Ranking minibinder variants against a bacterial response regulator

A phenylalanine on a helix of the target, a bacterial response regulator, offered a hydrophobic ring at a site that also held methionines, prolines and charged side chains. A 91-residue minibinder was varied against this surface. Every structure and outcome described here was computed, and none was measured.

Target sequence: MTKLLIVEDNAFNRDMLGRRLQNRGYTLCYAETGEAALDIAQRELPDLVLMDIGLGDGIDGLETTRRLKHIPATSRMPVIALTAHALASDRERSLEAGCSDYDTKPVDMPRLLAKIEALLPAVGN

Starting binder: LNYSSISKENQAKIEEAVKEFVEKIMKERGEKFKPSPYAVEVQRDHDAKPIQELTDEVAKRAGMSKENAKMAAYAALAVYLDELHEILKNQ

Modelled complex:
């Protein structure tokens, strides 16, 4: 069963995205801050991370991603950056931080699901 | 506010209001209606008149504050539109 980590500081946005992904058969874990995401990713070992770039308190989503990539237990986890802005600079910064892909908010669920599926390990495992 | 913290009875009322709302939008737009683009449209324009009307109906049916009803309506609408997309995609 595929497990996703949602890193999102807004409780309502976090709940709404989680419910939408649960309805697609994913198991969810959640973090409210970048610091919590580092801890929870190591404990829960999700298959993929959805990282809100605009985390308000503490380290931001790009710095969180950089740190995930330096921790052996989490360094191979694909990270999709979620951003409110579709600027080329946002895409470039996400890729430089080690994100595997990016997408925009509000979430277009079919597009996000396609990106998630493209980054998951081979199904025959 | 988490949607799952709302009673099952009130969740059912909210979900029925959402279904009625979407049926109205589908009738108004006809073949132009697509669930996933509409979900994005709704999230971008939180104050559109049809969404305010849905929020008011949810608040009335579920006995909620307008603020809580707005959050609940959006959460239920997003999930319903995702489900509708899957149904229509398989036709």
């Amino acid at each position: 069963m595929t497990k996703l980590l949602i890193v999102e500081d807004n409780a309502f946005n976090r709940d709404m995205l989680g419910r939408r992904l649960q309805n697609r058969g994913y198991t969810l874990c959640y973090a409210e801050t970048g610091e919590a995401a580092l801890d929870i990713a190591q404990r829960e070992l999700p298959d993929l991370v959805l990282m809100d770039i605009g985390l308000g308190d503490g380290i931001d989503g790009l710095e969180t991603t950089r740190r995930l990539k330096h921790i052996p237990a989490t360094s191979r986890m694909p990270v999709i950056a979620l951003t409110a802005h579709a600027l080329a600079s946002d895409r470039e910064r996400s890729l430089e931080a080690g994100c595997s892909d990016y997408d925009t908010k509000p979430v277009d669920m079919p597009r996000l699901l396609a990106k998630i599926e493209a980054l998951l390990p081979a199904v025959g495992n | 506010l988490n949607y799952s913290s709302i009673s099952k009875e009130n969740q059912a009322k909210i979900e029925e209001a959402v279904k009625e709302f979407v049926e109205k939008i589908m009738k108004e737009r006809g073949e132009k209606f697509k669930p996933s683009p509409y979900a994005v449209e709704v999230q971008r324009d939180h104050d559109a008149k049809p969404i305010q009307e849905l929020t008011d109906e949810v608040a009335k049916r579920a006995g909620m504050s307008k603020e809580n009803a707005k959050m609940a309506a959006y959460a239920a609408l997003a999930v319903y539109l995702d489900e509708l997309h899957e149904i229509l995609k398989n036709q």

Each step applied several mutations to the template, the best binder so far. Mutated residues always belong to the binder, and their contact partners to the target.

Step 1 changed alanine 75 to tyrosine, aspartate 82 to valine and histidine 85 to tryptophan. Ala75 had grazed Phe12 and Met16, Asp82 had formed a salt bridge with Arg20 and touched Met109, and His85 had rested on Pro110. The variant scored far below the start and could not be placed reliably. Added bulk and the missing charge were both plausible causes.

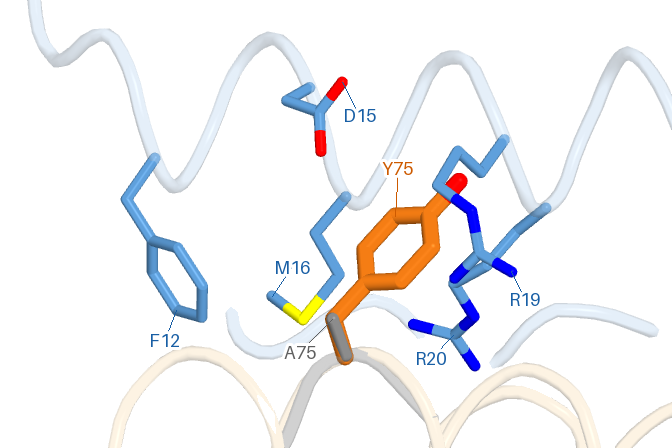
Alanine 75 to tyrosine overlaid on the template pose, with the old side chain gray, the new one orange, and target Phe12, Asp15, Met16, Arg19 and Arg20 blue. Here and below, any dashes link polar atoms that lie close in one sampled model; the text counts only contacts that most of the models share.

Step 2 mutated valine 40 to lysine, methionine 71 to lysine and alanine 78 to leucine. Val40 had touched Asp108, Met71 had met Phe12, and Ala78 had sat against Met16 and Arg20. Predicted affinity fell sharply. No dependable binding mode emerged, perhaps because leucine crowded a space suited to alanine.

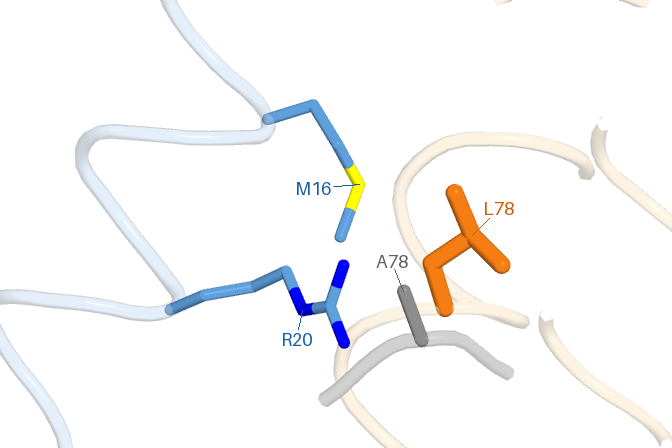
Alanine 78 to leucine beside target Met16 and Arg20.

In step 3, the mutations were alanine 75 to tryptophan, aspartate 82 to isoleucine and glutamate 83 to asparagine. Ala75 had lain near Phe12 and Met16, Asp82 had paired with Arg20, and Glu83 had brushed Asn23. The calculation strongly disfavored this variant and left its position uncertain. As in step 1, a large ring and a lost salt bridge may have been responsible.

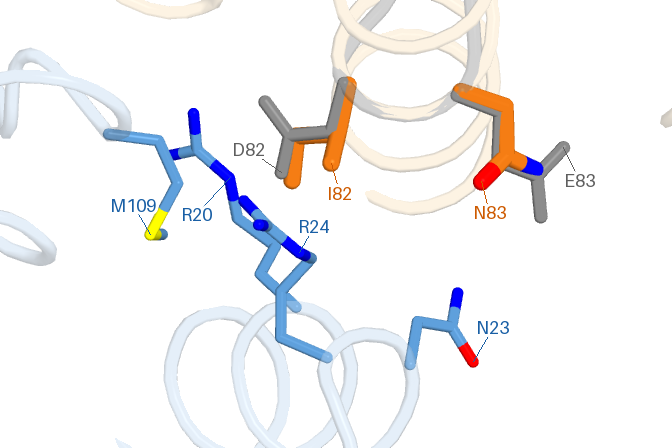
Aspartate 82 to isoleucine and glutamate 83 to asparagine, overlaid on the template pose near target Arg20, Asn23, Arg24 and Met109.

Step 4 combined tyrosine 3 to glutamine, glutamine 43 to lysine and aspartate 82 to isoleucine. Tyr3 had lain against Arg19 and made a backbone hydrogen bond to Asp15, Gln43 had touched Pro106, and Asp82 had bridged to Arg20. The design ranked far worse, without a trustworthy pose. Removing an acid while adding a base probably suited this arginine-rich surface poorly.

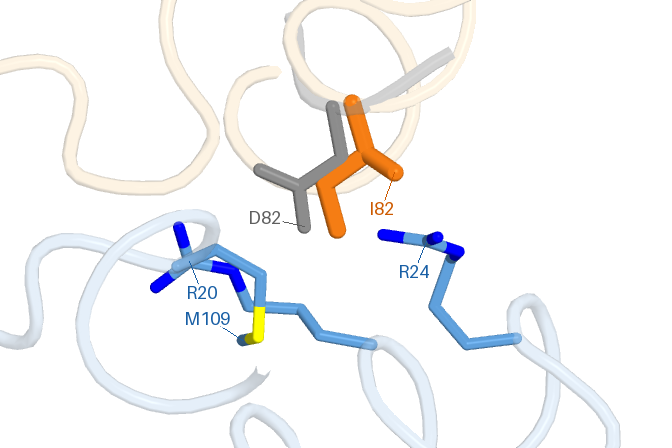
Aspartate 82 to isoleucine, overlaid on the template pose near target Arg20, Arg24 and Met109.

Step 5 changed asparagine 2 to phenylalanine, histidine 46 to methionine and alanine 75 to isoleucine. Asn2 had touched Asp15, His46 had lacked a steady partner, and Ala75 had only just reached Phe12 and Met16. Predicted affinity rose greatly, and the variant became the template. Ile75, on the binder's fourth helix, nestled against Phe12, Asp15, Met16 and Arg19, while Met46 reached Phe12 from a loop. Phe2 made a backbone hydrogen bond to Asp15, and binder Leu1 gained contact with Asp15 and Tyr30. Filling the space around target Phe12 probably helped, although no mutation was tested alone.

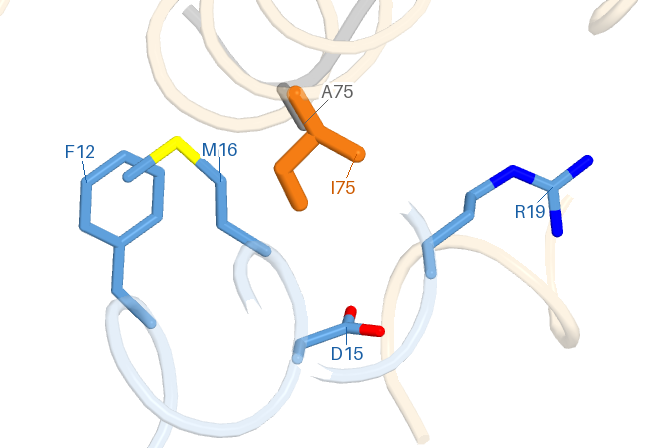
Alanine 75 to isoleucine among target Phe12, Asp15, Met16 and Arg19.

Step 6 introduced phenylalanine 2 to tyrosine, glutamine 43 to isoleucine and isoleucine 75 to leucine. Phe2 had bonded to Asp15, Gln43 had touched Met16 and Pro106, and Ile75 had held the contacts just described. The variant was expected to be a much weaker binder, and its placement was unresolved. Leucine's different branching, or the loss of glutamine's polar tip, may have spoiled the fit.

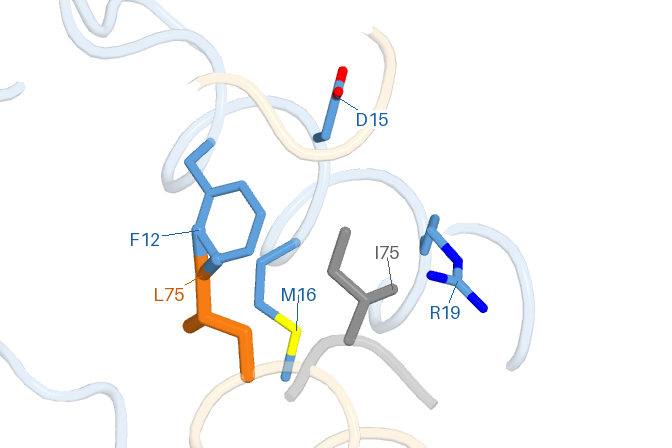
Isoleucine 75 to leucine with target Phe12, Asp15, Met16 and Arg19.

Step 7 mutated leucine 1 to valine, alanine 39 to isoleucine and glutamate 86 to aspartate. Leu1 had touched Asp15 and Tyr30, Ala39 had skimmed Arg20, and Glu86 had lain along Arg24 in a salt bridge. The design scored far below the template. Ile39 reached Arg20, but Val1 lost Tyr30 and Asp86 kept only the salt bridge. Binder Val40 and Arg44 also parted from Asp108 and Pro106, respectively. The shorter side chains apparently gave up useful packing.

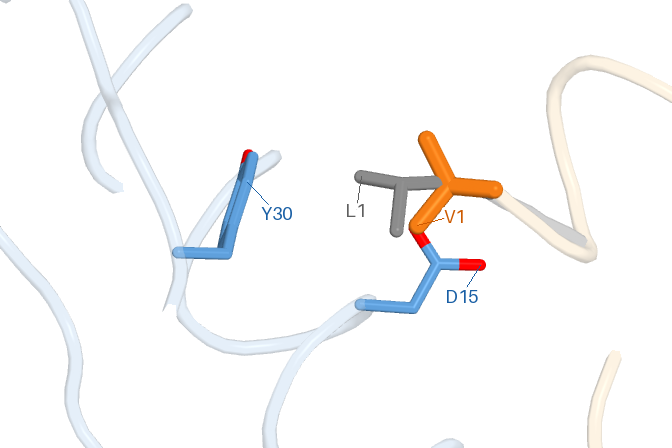
Leucine 1 to valine near target Asp15 and Tyr30.

In step 8, the changes were valine 40 to lysine, methionine 46 to aspartate and tyrosine 74 to leucine. Val40 had contacted Pro106 and Asp108, and the others Phe12. Predicted affinity dropped steeply. Leu74 retained Phe12, but Lys40 and Asp46 had no stable partners, and binder Ser36 and Arg44 left the target's prolines. Charged groups seemed poor substitutes for hydrophobic ones here.

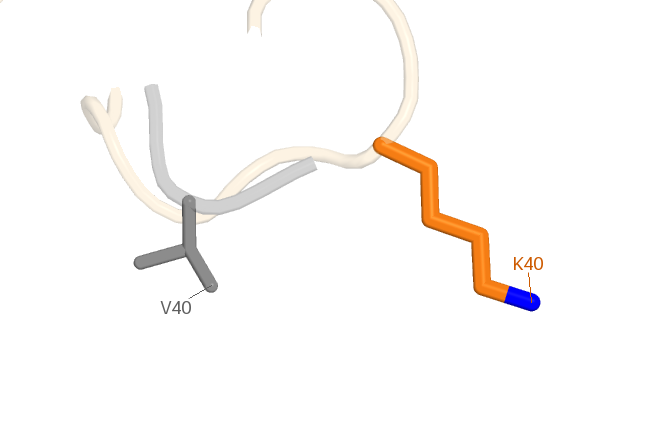
Valine 40 to lysine, with the old binder superimposed on the new pose.

Step 9 combined phenylalanine 2 to serine, tyrosine 3 to lysine and histidine 85 to valine. Phe2 and Tyr3 had made backbone hydrogen bonds to Asp15, Tyr3 had also touched Arg19, and His85 had met Pro110. The variant ranked far worse, with no reliable complex. Lysine beside target Arg19 may have traded ring packing for repulsion.

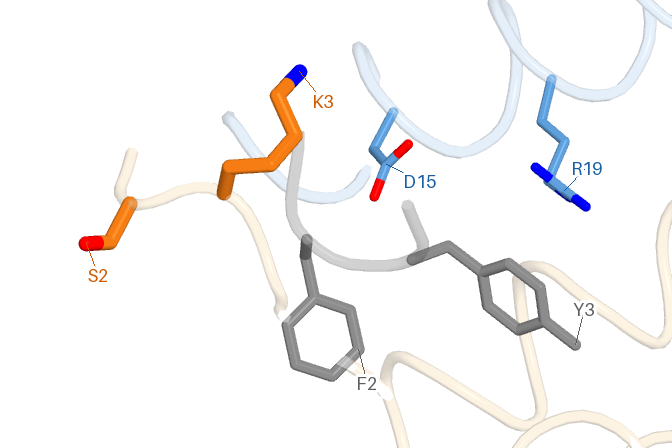
Tyrosine 3 to lysine and phenylalanine 2 to serine, overlaid on the template pose near target Asp15 and Arg19.

Step 10 changed alanine 39 to valine, alanine 78 to serine and glutamate 83 to aspartate. Ala39 had grazed Arg20, Ala78 had contacted Met16 and Arg20, and Glu83 had brushed Asn23. This design scored below the template. Val39 still only grazed Arg20, while Asp83 hydrogen-bonded to Asn23, which binder Val79 now touched too. Ser78 kept Arg20 but lost Met16, a hydrophobic contact that possibly outweighed those gains.

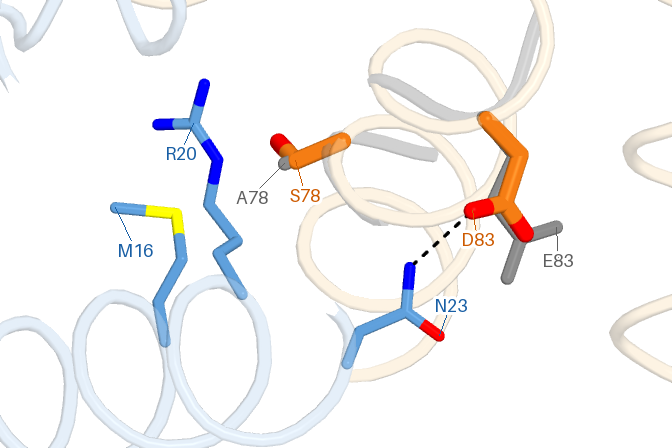
Alanine 78 to serine and glutamate 83 to aspartate with target Met16, Arg20 and Asn23.

Step 11 introduced leucine 1 to serine, valine 40 to asparagine and methionine 71 to histidine. Leu1 had touched Asp15 and Tyr30, Val40 had met Pro106 and Asp108, and Met71 had rested on Phe12. The calculation heavily disfavored the result. Ser1 and Asn40 hydrogen-bonded to Asp15 and Asp108, respectively, and His71 kept Phe12. However, binder Phe2 lost its backbone bond, Arg44 left Pro106 and Met46 left Phe12. The new bonds, and some added packing from the fourth helix, apparently did not compensate.

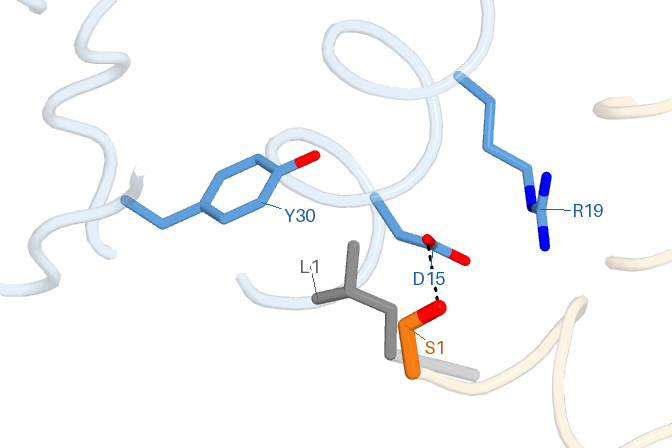
Leucine 1 to serine near target Asp15, Arg19 and Tyr30.

Step 12 mutated phenylalanine 2 to tyrosine, glutamate 15 to arginine and valine 79 to glutamate. Phe2 had bonded to Asp15, binder Glu15 had skimmed Arg19, and Val79 had pressed against Arg19 and Arg20. Predicted affinity fell a long way, and the pose was indeterminate. Despite its complementary charge, glutamate may have been unsuited to lying along the arginines' hydrocarbon stems.

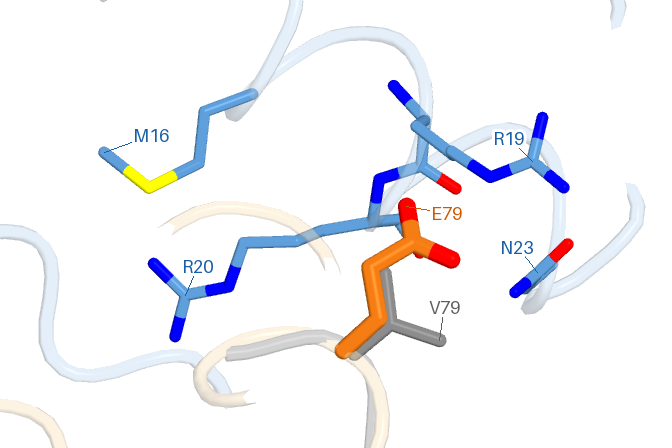
Valine 79 to glutamate, overlaid on the template pose near target Met16, Arg19, Arg20 and Asn23.

Step 13 changed arginine 44 to phenylalanine, methionine 46 to isoleucine and aspartate 82 to arginine. Arg44 had touched Pro106, Met46 had reached Phe12, and Asp82 had engaged Arg20 and Met109. The variant ranked far worse. It bound in a different modelled pose, with Phe44 and Ile46 disengaged and Arg82 hydrogen-bonded to the backbone of Ala118. Repulsion from target Arg20 plausibly contributed to the shift.

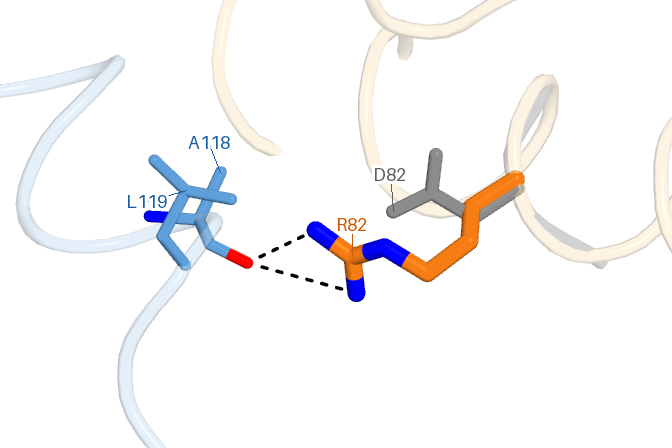
Aspartate 82 to arginine near target Ala118 and Leu119, with the old binder superimposed on the new pose.

Step 14 combined methionine 46 to glutamate, alanine 78 to tryptophan and glutamate 83 to serine. Met46 had contacted Phe12, Ala78 had sat against Met16 and Arg20, and Glu83 had grazed Asn23. Much weaker binding was predicted. Glu46 lost Phe12, Trp78 kept alanine's partners, and Ser83 hydrogen-bonded to Asn23. Binder Pro37 and Tyr38 gained contacts around Pro106 while binder Ser36, Val40 and Gln43 lost some, suggesting that the bulky tryptophan had shifted the interface.

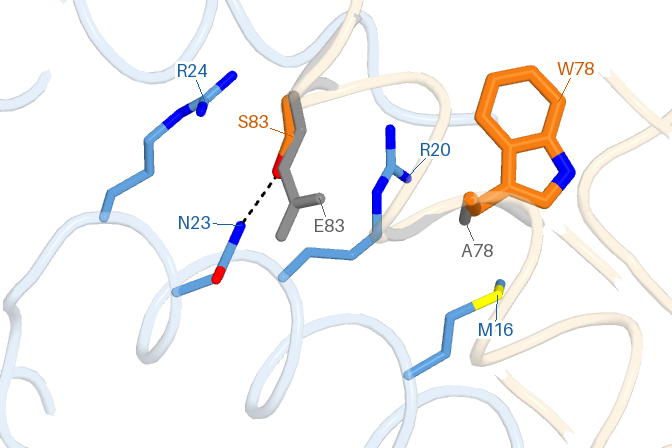
Alanine 78 to tryptophan and glutamate 83 to serine with target Met16, Arg20, Asn23 and Arg24.

Step 15 introduced leucine 1 to tyrosine, isoleucine 75 to methionine and histidine 85 to tyrosine. Leu1 had touched Asp15 and Tyr30, Ile75 had spanned Phe12, Asp15, Met16 and Arg19, and His85 had met Pro110. The design scored far below the template. Tyr85 retained Pro110, but Tyr1 lost Tyr30 and Met75 lost Arg19. Binder Tyr74 gained Met16, while Met46 left Phe12 and Val79 left Arg20. Flexible methionine perhaps filled the space less snugly than isoleucine.

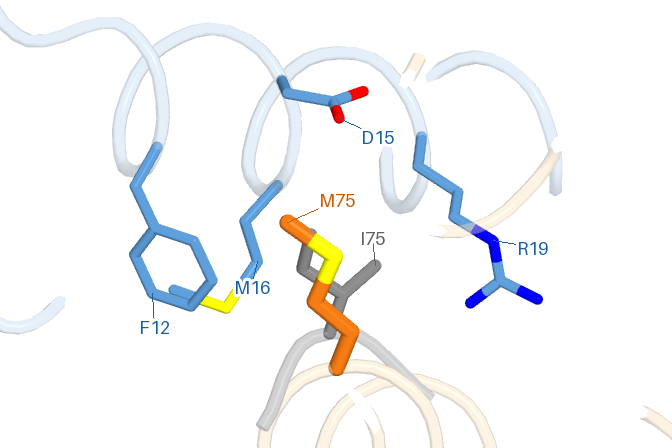
Isoleucine 75 to methionine among target Phe12, Asp15, Met16 and Arg19.

Step 16 mutated glutamate 31 to glycine, methionine 71 to lysine and tyrosine 74 to isoleucine. Glu31, in a loop, had made no lasting contact, while the others had touched Phe12. The variant ranked better and became the template. Lys71 and Ile74 both kept Phe12, lysine presumably through its hydrocarbon stem, and Gly31 remained unengaged. Binder Val79 and Glu83 gained packing against Asn23, and Leu1 lost Asp15. These contacts did not clearly explain the improvement.

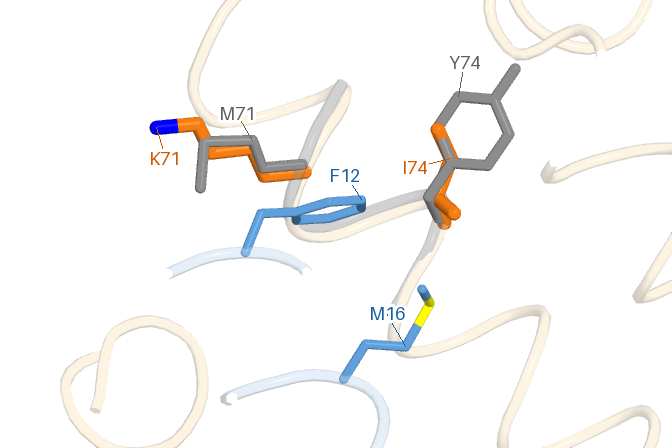
Tyrosine 74 to isoleucine and methionine 71 to lysine beside target Phe12 and Met16.

The best design carried the mutations of steps 5 and 16. It ranked far better than the start and had a confidently predicted interface.

Final binder: LFYSSISKENQAKIEEAVKEFVEKIMKERGGKFKPSPYAVEVQRDMDAKPIQELTDEVAKRAGMSKENAKKAAIIALAVYLDELHEILKNQ

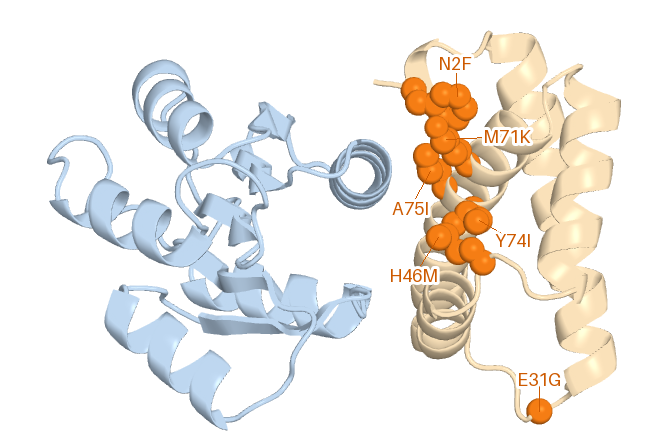
The final complex, with the target pale blue, the binder pale orange and side chains that differ from the start as orange spheres.

The predictions favored close packing around target Phe12 and Met16, although grouped mutations made each position's role an inference. On the binder, this meant isoleucine at 75, methionine at 46, hydrocarbon surface at 71 and 74, and compact alanine and valine at 78 and 79. Acidic binder Asp82 and Glu86 paired with target Arg20 and Arg24. At the edges, binder Leu1, Phe2 and Tyr3 covered target Tyr30, Asp15 and Arg19, while binder Ser36, Val40, Gln43, Arg44 and His85 covered target Pro106, Asp108 and Pro110. The calculation disfavored variants that removed the acid at binder position 82, put large rings at 75 or 78, swapped Ile75 for leucine or methionine, or placed charges at 40, 46 or 79.